Nanobody variants against a gamma-glutamylcyclotransferase family protein

A loop tyrosine stands out on the target, a gamma-glutamylcyclotransferase family protein from Planctomycetota: the starting nanobody surrounds it with aromatic and positively charged side chains.

Target sequence: MSQIVFVYGSLKRGWALHHLLQSSQFLGPARTQPLYRLFDLCRYPGLVEWPSGLSITGELYQVDADCLAILDDAEGVAEGYYARREIQLLPPAPAAHAWFWLGPVTGCPDCGDRWPRNTGGSF

Starting nanobody: QLQLVESGGGLVQAGGSMRLSCAASGFSYVLRMGWHRQAPGKQRELVAKIFAGWAKYDDSVKGRFTISRDNTKNTVYLQMNSLKVEDTAVYYCAAFASYGYRLRWYWGQGTQVTVSS

Predicted structure:
Amino acid sequence: MSQIVFVYGSLKRGWALHHLLQSSQFLGPARTQPLYRLFDLCRYPGLVEWPSGLSITGELYQVDADCLAILDDAEGVAEGYYARREIQLLPPAPAAHAWFWLGPVTGCPDCGDRWPRNTGGSF
Amino acid sequence: QLQLVESGGGLVQAGGSMRLSCAASGFSYVLRMGWHRQAPGKQRELVAKIFAGWAKYDDSVKGRFTISRDNTKNTVYLQMNSLKVEDTAVYYCAAFASYGYRLRWYWGQGTQVTVSS
Repeated sequence: MSQIVFVYGSLKRGWALHHLLQSSQFLGPARTQPLYRLFDLCRYPGLVEWPSGLSITGELYQVDADCLAILDDAEGVAEGYYARREIQLLPPAPAAHAWFWLGPVTGCPDCGDRWPRNTGGSF
Repeated sequence: QLQLVESGGGLVQAGGSMRLSCAASGFSYVLRMGWHRQAPGKQRELVAKIFAGWAKYDDSVKGRFTISRDNTKNTVYLQMNSLKVEDTAVYYCAAFASYGYRLRWYWGQGTQVTVSS
């Protein structure tokens, strides 16, 4: 049973947890519909649903059930820190899931459309 | 190389306060940190945990203990107030962290906290 996941933080290529995806097929970059916000949670990002949100930049991977279990554990799903839910992507795109932050975001810097936060530019 | 080093334990009178610290070193990336405790003859139990600034507590310590984390030092703290004899235990630091390509829980050696009446 494989699934497609959208990753936007430490699981991305070149970041600290990417090795958890080394055996998974990279399917390409992707962007979400403008229905989300991304916050800096002190070294890792929190993605939240937001009706007047932004289109978030990330990456798609096809993962098997064993990998999915490892990713859920890394995101603390069983502990209630993140929840894995379907995410709406800009077409053309497959159905995909992502990890949504369930905790507070008050006082956290807004990352804009990608993590890490791009403070030096916008183009 | 990989270390979780607890400090701050010792003897304290009931009603008193104590602060524990735990520094994580040698890890590539530390995701979650927390404190567990084990009293004599009992199973190890969660006291408090923190991930991305969101703290969660066992009901027995809620309102008395505060967990916090300094991400720049990969150090977690447990401020324990209004201590009770029942809080006597060995307190273990825990970190969910990566080293190389392995992501797993790591544990410190523990620090004794003794609350006298």

That tyrosine is the target's Tyr81, and the binder reaches it and the surrounding site mainly through its binding loops, the CDRs. All structures and outcomes here are computed rather than measured, with binding changes reflecting how a structure prediction model rates each interface. Each variant is made from and compared with the parent, the best design so far.

1. Problem: What does Y29A/F51Y do to the starting binder? Solution: It is predicted to diminish binding and is dropped. In CDR1, Tyr29 rests against target Ala16, Leu17 and Tyr44 and hydrogen-bonds to the Arg43 backbone, whereas Ala29 only grazes Ala16 and Leu17. In CDR2, Tyr51 trades target Tyr44 for Glu75 and a bond to the Ala74 backbone. Either substitution could be responsible.

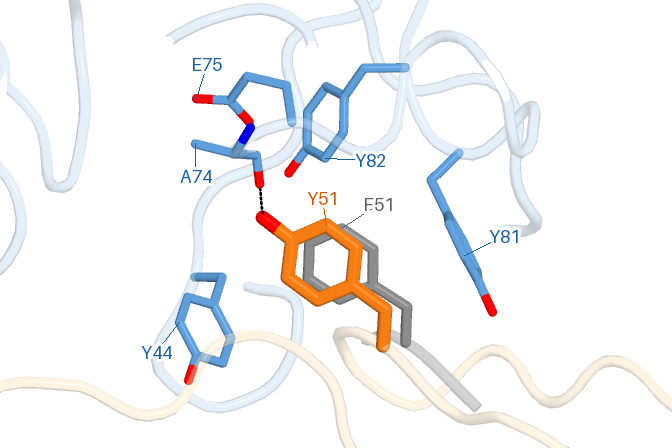
F51Y is shown with the old side chain gray, the new one orange, and target Tyr44, Ala74, Glu75, Tyr81 and Tyr82 blue. These views use one predicted model apiece and draw its polar contacts as dashes; the description keeps to bonds found in a majority of the models.

2. Problem: How does Y101A in CDR3 fare? Solution: It is predicted to be harmless, scoring about level, and the parent stays. Binder Tyr101 lies against target His19 and hydrogen-bonds to it through its own backbone. Alanine hardly reaches His19, so those contacts appear dispensable.

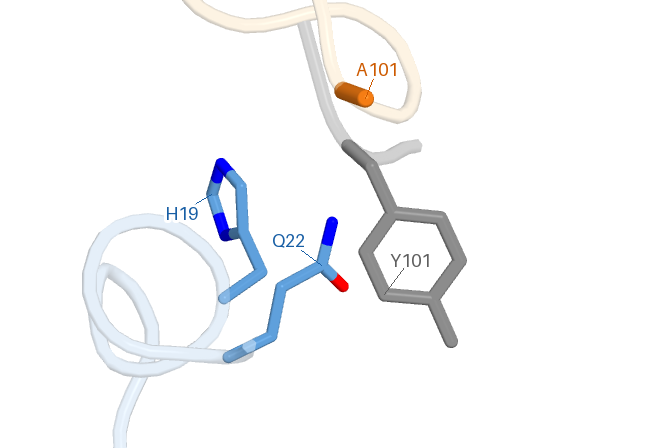
Y101A is shown beside target His19 and Gln22.

3. Problem: What follows from K56W in CDR2? Solution: The variant comes out far behind in the prediction and is discarded. Binder Lys56 lies along target Tyr81 and hydrogen-bonds to the backbones of Glu79 and Gly80. The variant cannot be placed reliably, but a rigid indole plausibly fails to replace a flexible chain whose amine reaches backbone oxygens.

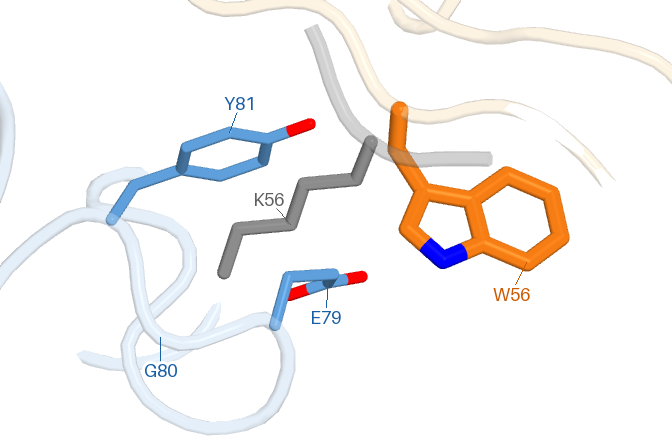
K56W is shown with target Glu79, Gly80 and Tyr81.

4. Problem: How does A52F/S98R compare with the parent? Solution: It scores below the parent and is set aside. In CDR2, Ala52 fits against target Leu41 and Trp101, while the bulkier Phe52 meets Tyr44 instead. In CDR3, Arg98 gains a hydrogen bond to target His19, which Ser98 only brushes. Losing the alanine's fit may be the cost, although neither substitution is isolated.

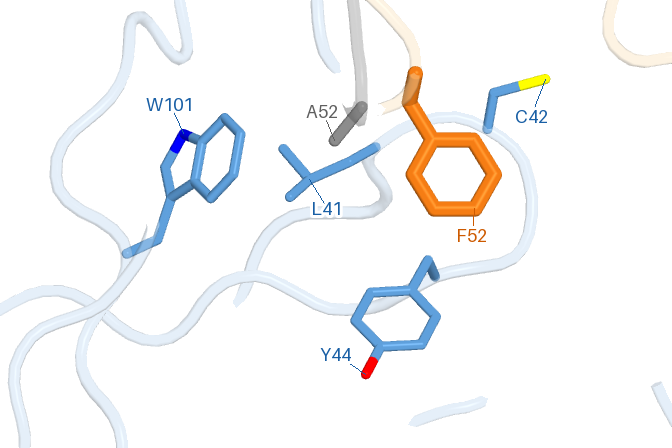
A52F is shown among target Leu41, Cys42, Tyr44 and Trp101.

5. Problem: What does S98D do alone? Solution: It is predicted to boost binding, and this variant becomes the parent. Where serine scarcely meets target His19, binder Asp98 hydrogen-bonds to it and sits against both His19 and Leu17. A carboxylate is a good acceptor for a histidine ring's NH, which may explain the gain.

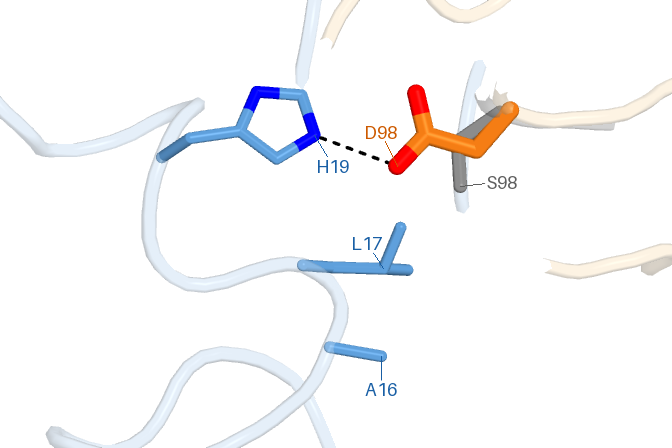
S98D is shown near target Ala16, Leu17 and His19.

6. Problem: What is the effect of R32Y/D98L? Solution: The predicted effect is strongly negative, so the parent stays. In CDR1, Arg32 forms a salt bridge with target Glu79, touches Tyr81 and hydrogen-bonds to the Asp73 and Ala74 backbones. Tyrosine lacks its charge, and the Leu98 side chain cannot bond to target His19. With no dependable model of the complex, the two losses cannot be told apart.

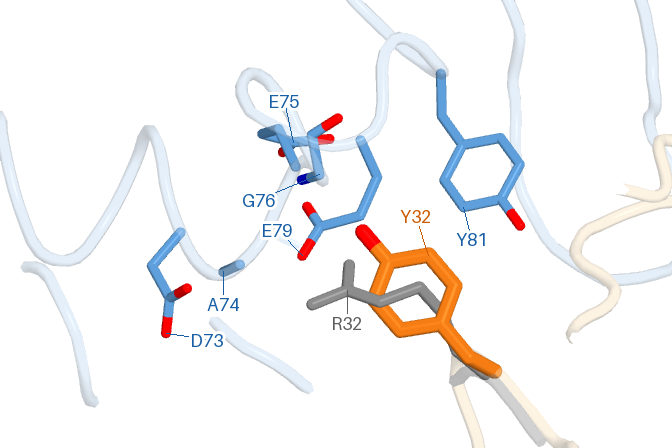
R32Y is shown with target Asp73, Ala74, Glu79 and Tyr81.

7. Problem: Where does W54I/D98M rank? Solution: It scores far below the parent and is dropped. In CDR2, Trp54 spans target Tyr81 and the stretch from Trp101 to Pro104. Isoleucine offers less surface, while Met98 gives up the carboxylate facing target His19. Either change might matter, and the variant's placement is too uncertain to say which.

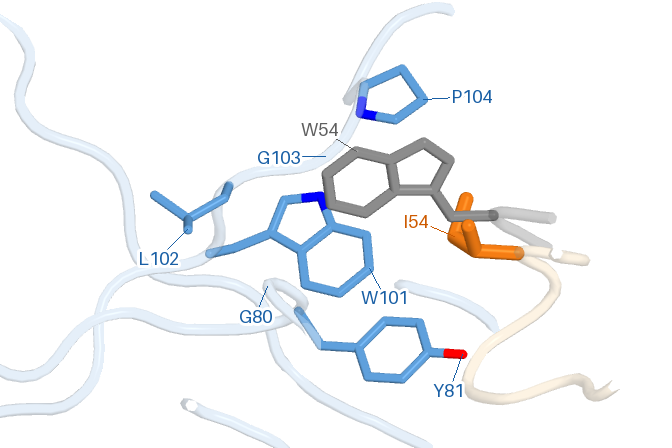
W54I is shown with target Tyr81, Trp101, Leu102, Gly103 and Pro104.

8. Problem: What happens with R32F by itself? Solution: It is predicted to be very harmful and is discarded. No trustworthy bound arrangement emerges, even with binder Asp98 intact. Phenylalanine can neither pair with target Glu79 nor donate side-chain hydrogen bonds to the Asp73 and Ala74 backbones, suggesting that this acidic patch needs arginine's polar tip.

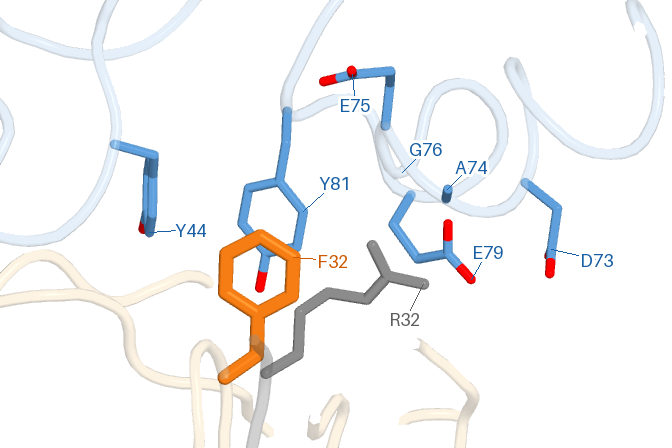
R32F is shown amid target Tyr44, Asp73, Ala74, Glu79 and Tyr81.

9. Problem: How does D98Q, an amide for an acid, perform? Solution: It comes out behind in the prediction, so Asp98 stays. Binder Gln98 still hydrogen-bonds to target His19 and adds a bond to the Ala16 backbone, but loses Leu17. Binder Phe96 also leaves target Asp73. Aspartate's charge or shorter reach seems more valuable than the added bond.

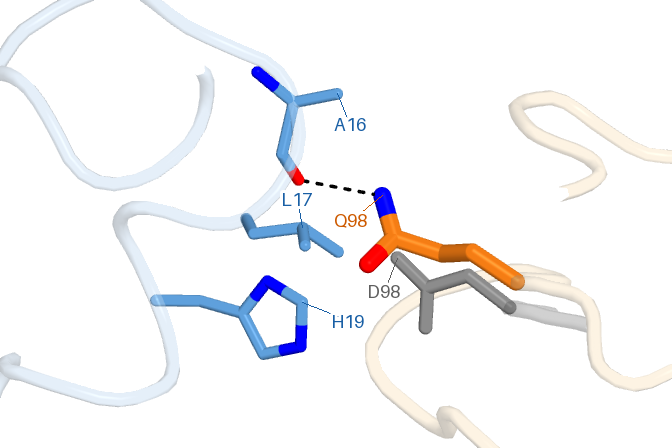
D98Q is shown beside target Ala16, Leu17 and His19.

10. Problem: What does V30I/D98S do? Solution: It is predicted to diminish binding and is not kept. The backbone hydrogen bond from binder Val30 to target Tyr44 disappears with Ile30, and Ser98 has no lasting hold on target Leu17 or His19. This agrees with the earlier preference for aspartate over serine, though Ile30 may contribute.

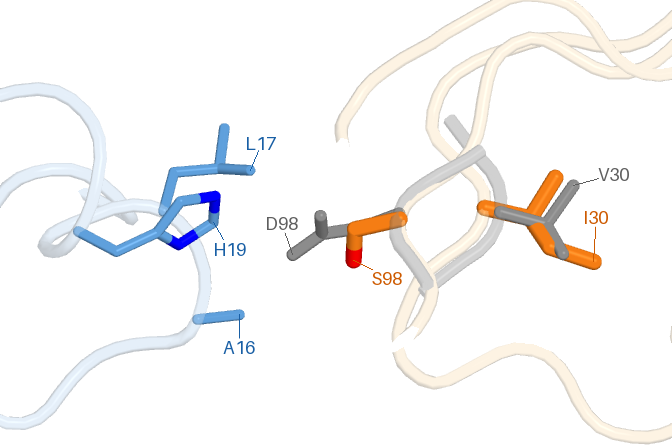
V30I/D98S is shown with target Ala16, Leu17 and His19.

11. Problem: How does F51M in CDR2 fare? Solution: It scores above the parent and replaces it. Binder Met51 touches the same target rings as phenylalanine: Tyr44, Tyr81 and Tyr82. Target Tyr44 gains a hydrogen bond with the backbone of binder Ala52 and loses contact with binder Tyr29. A flexible, unbranched side chain may settle more comfortably among these tyrosines.

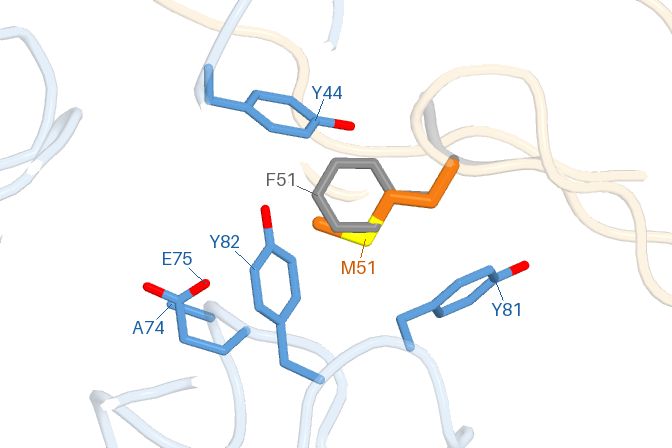
F51M is shown among target Tyr44, Tyr81 and Tyr82.

12. Problem: What comes of Y29R/R32S in CDR1? Solution: The pair is predicted to diminish binding sharply and is dropped. In the parent, Tyr29 hydrogen-bonds to target Ser10 and the Arg43 backbone, and Arg32 forms salt bridges with target Asp73 and Glu79. The variant's contacts are unresolved. Losing Arg32 is a likely cause, given R32F, but the share of Y29R is unknown.

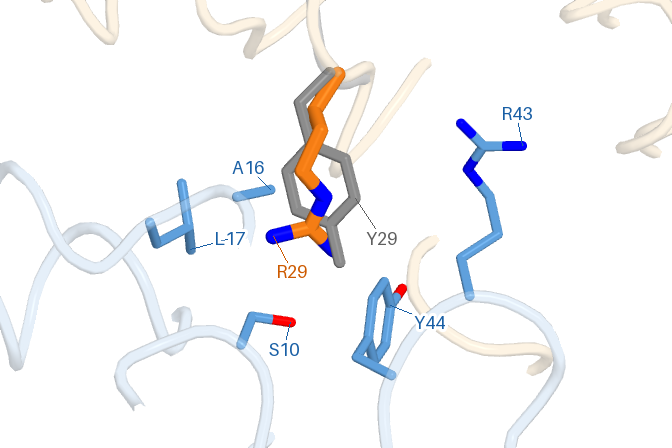
Y29R, with the variant laid onto the earlier design's pose, is shown near target Ser10, Ala16, Leu17, Arg43 and Tyr44.

13. Problem: Where does G53N/W54L in CDR2 rank? Solution: It comes out ahead in the prediction and becomes the parent. Binder Gly53 makes no stable contact, whereas Asn53 rests on target Pro104 and hydrogen-bonds to its backbone. Leu54 keeps tryptophan's partners except target Leu102, and the backbone of binder Ile50 gains a bond to target Tyr81. The new bonds may outweigh the lost surface, but credit belongs to the pair.

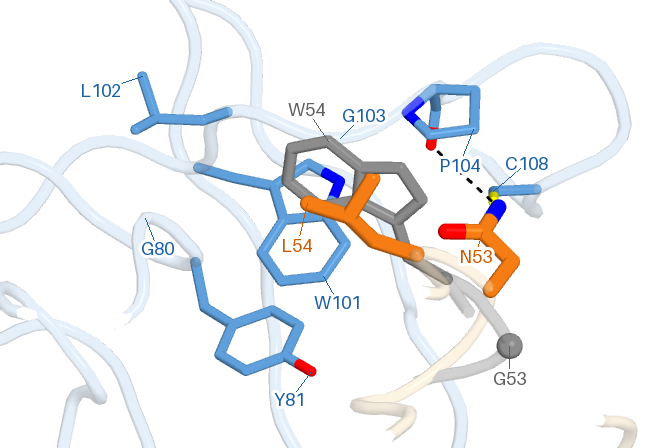
G53N/W54L is shown with target Tyr81, Trp101, Leu102, Gly103 and Pro104.

14. Problem: What is the effect of Y29F/L31N? Solution: The predicted effect is roughly neutral, and the parent stays. Binder Phe29 keeps target Ala16 and Leu17 but exchanges Ser10 and Arg43 for Tyr44. Binder Asn31 retains the backbone bond to target Tyr44 and replaces leucine's nonpolar contacts with a bond to the Ala74 backbone. Gains and losses may cancel.

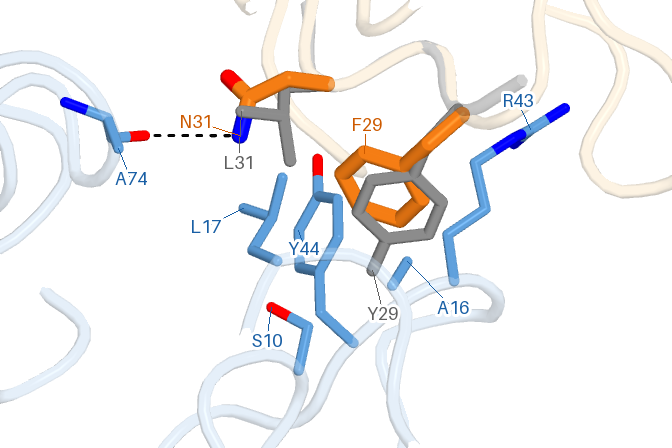
Y29F/L31N is shown with target Ser10, Ala16, Leu17, Arg43, Tyr44 and Ala74.

15. Problem: How does M51I/K56F perform? Solution: It scores far below the parent and is discarded. Binder Ile51 loses target Tyr82, while Phe56 keeps target Tyr81 but loses the bond to the Gly80 backbone. The salt bridge from binder Lys49 to target Glu79 also goes. The result echoes K56W, although branching at position 51 may hurt too.

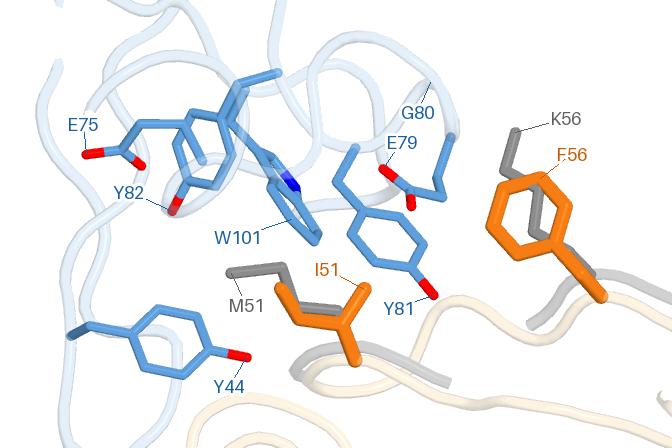
M51I/K56F is shown among target Tyr44, Glu79, Gly80, Tyr81 and Tyr82.

16. Problem: What does R32P do? Solution: It is predicted to be very harmful, so Arg32 stays. Proline makes no persistent contact, forfeiting the salt bridges to target Asp73 and Glu79 and the backbone bonds. Neighbouring binder Leu31 also loses target Leu17, Tyr44 and Ala74, suggesting that the disturbance spreads along CDR1.

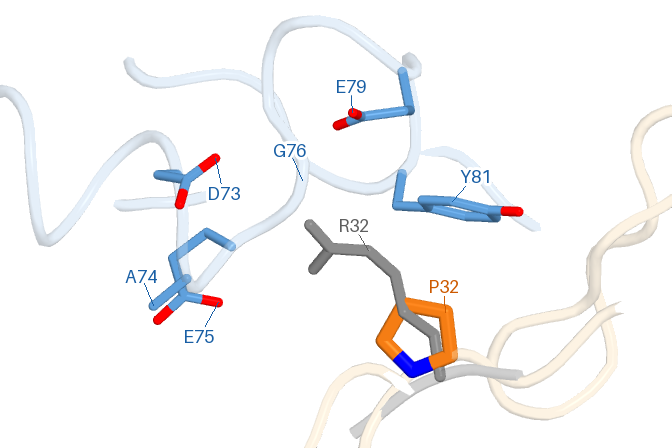
R32P is shown with target Asp73, Ala74, Glu79 and Tyr81.

17. Problem: How does W105Y in CDR3 compare? Solution: It scores about level with the parent, which is retained. Either ring only skims target Glu79. Binder Lys49 loses its salt bridge to that glutamate, and the contacts do not explain why this carries no clear cost.

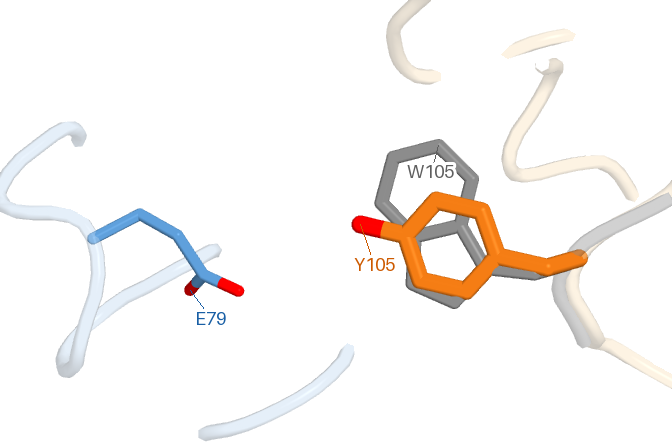
W105Y is shown beside target Glu79.

The best design overall carries F51M/G53N/W54L/S98D. It comes out far ahead of the start in the prediction, with a confidently modelled interface.

Final nanobody: QLQLVESGGGLVQAGGSMRLSCAASGFSYVLRMGWHRQAPGKQRELVAKIMANLAKYDDSVKGRFTISRDNTKNTVYLQMNSLKVEDTAVYYCAAFADYGYRLRWYWGQGTQVTVSS

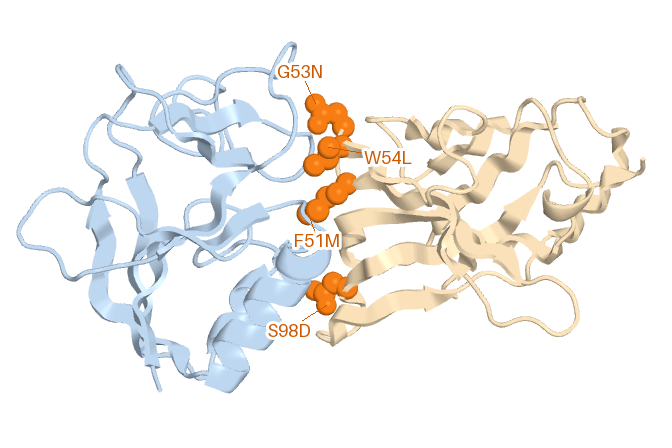
The whole final complex is shown with the target pale blue, the binder pale orange and the side chains that differ from the start as orange spheres.

Against this target, the predictions favor a binder with Arg32 facing target Asp73, Ala74 and Glu79, and Lys56 reaching the target backbone beside Tyr81. They prefer flexible methionine to phenylalanine at binder position 51, among the target's tyrosines, and aspartate to serine or glutamine at position 98, against target His19. They also favor polar Asn53 together with nonpolar Leu54 near target Pro104 and, less certainly, a small residue at position 52.

Binder positions 101 and 105 tolerate the substitutions tried, as do 29 and 31 when changed together to phenylalanine and asparagine. What the predictions most clearly disfavor is replacing binder Arg32 or Lys56 with an uncharged residue, since every such variant falls far behind.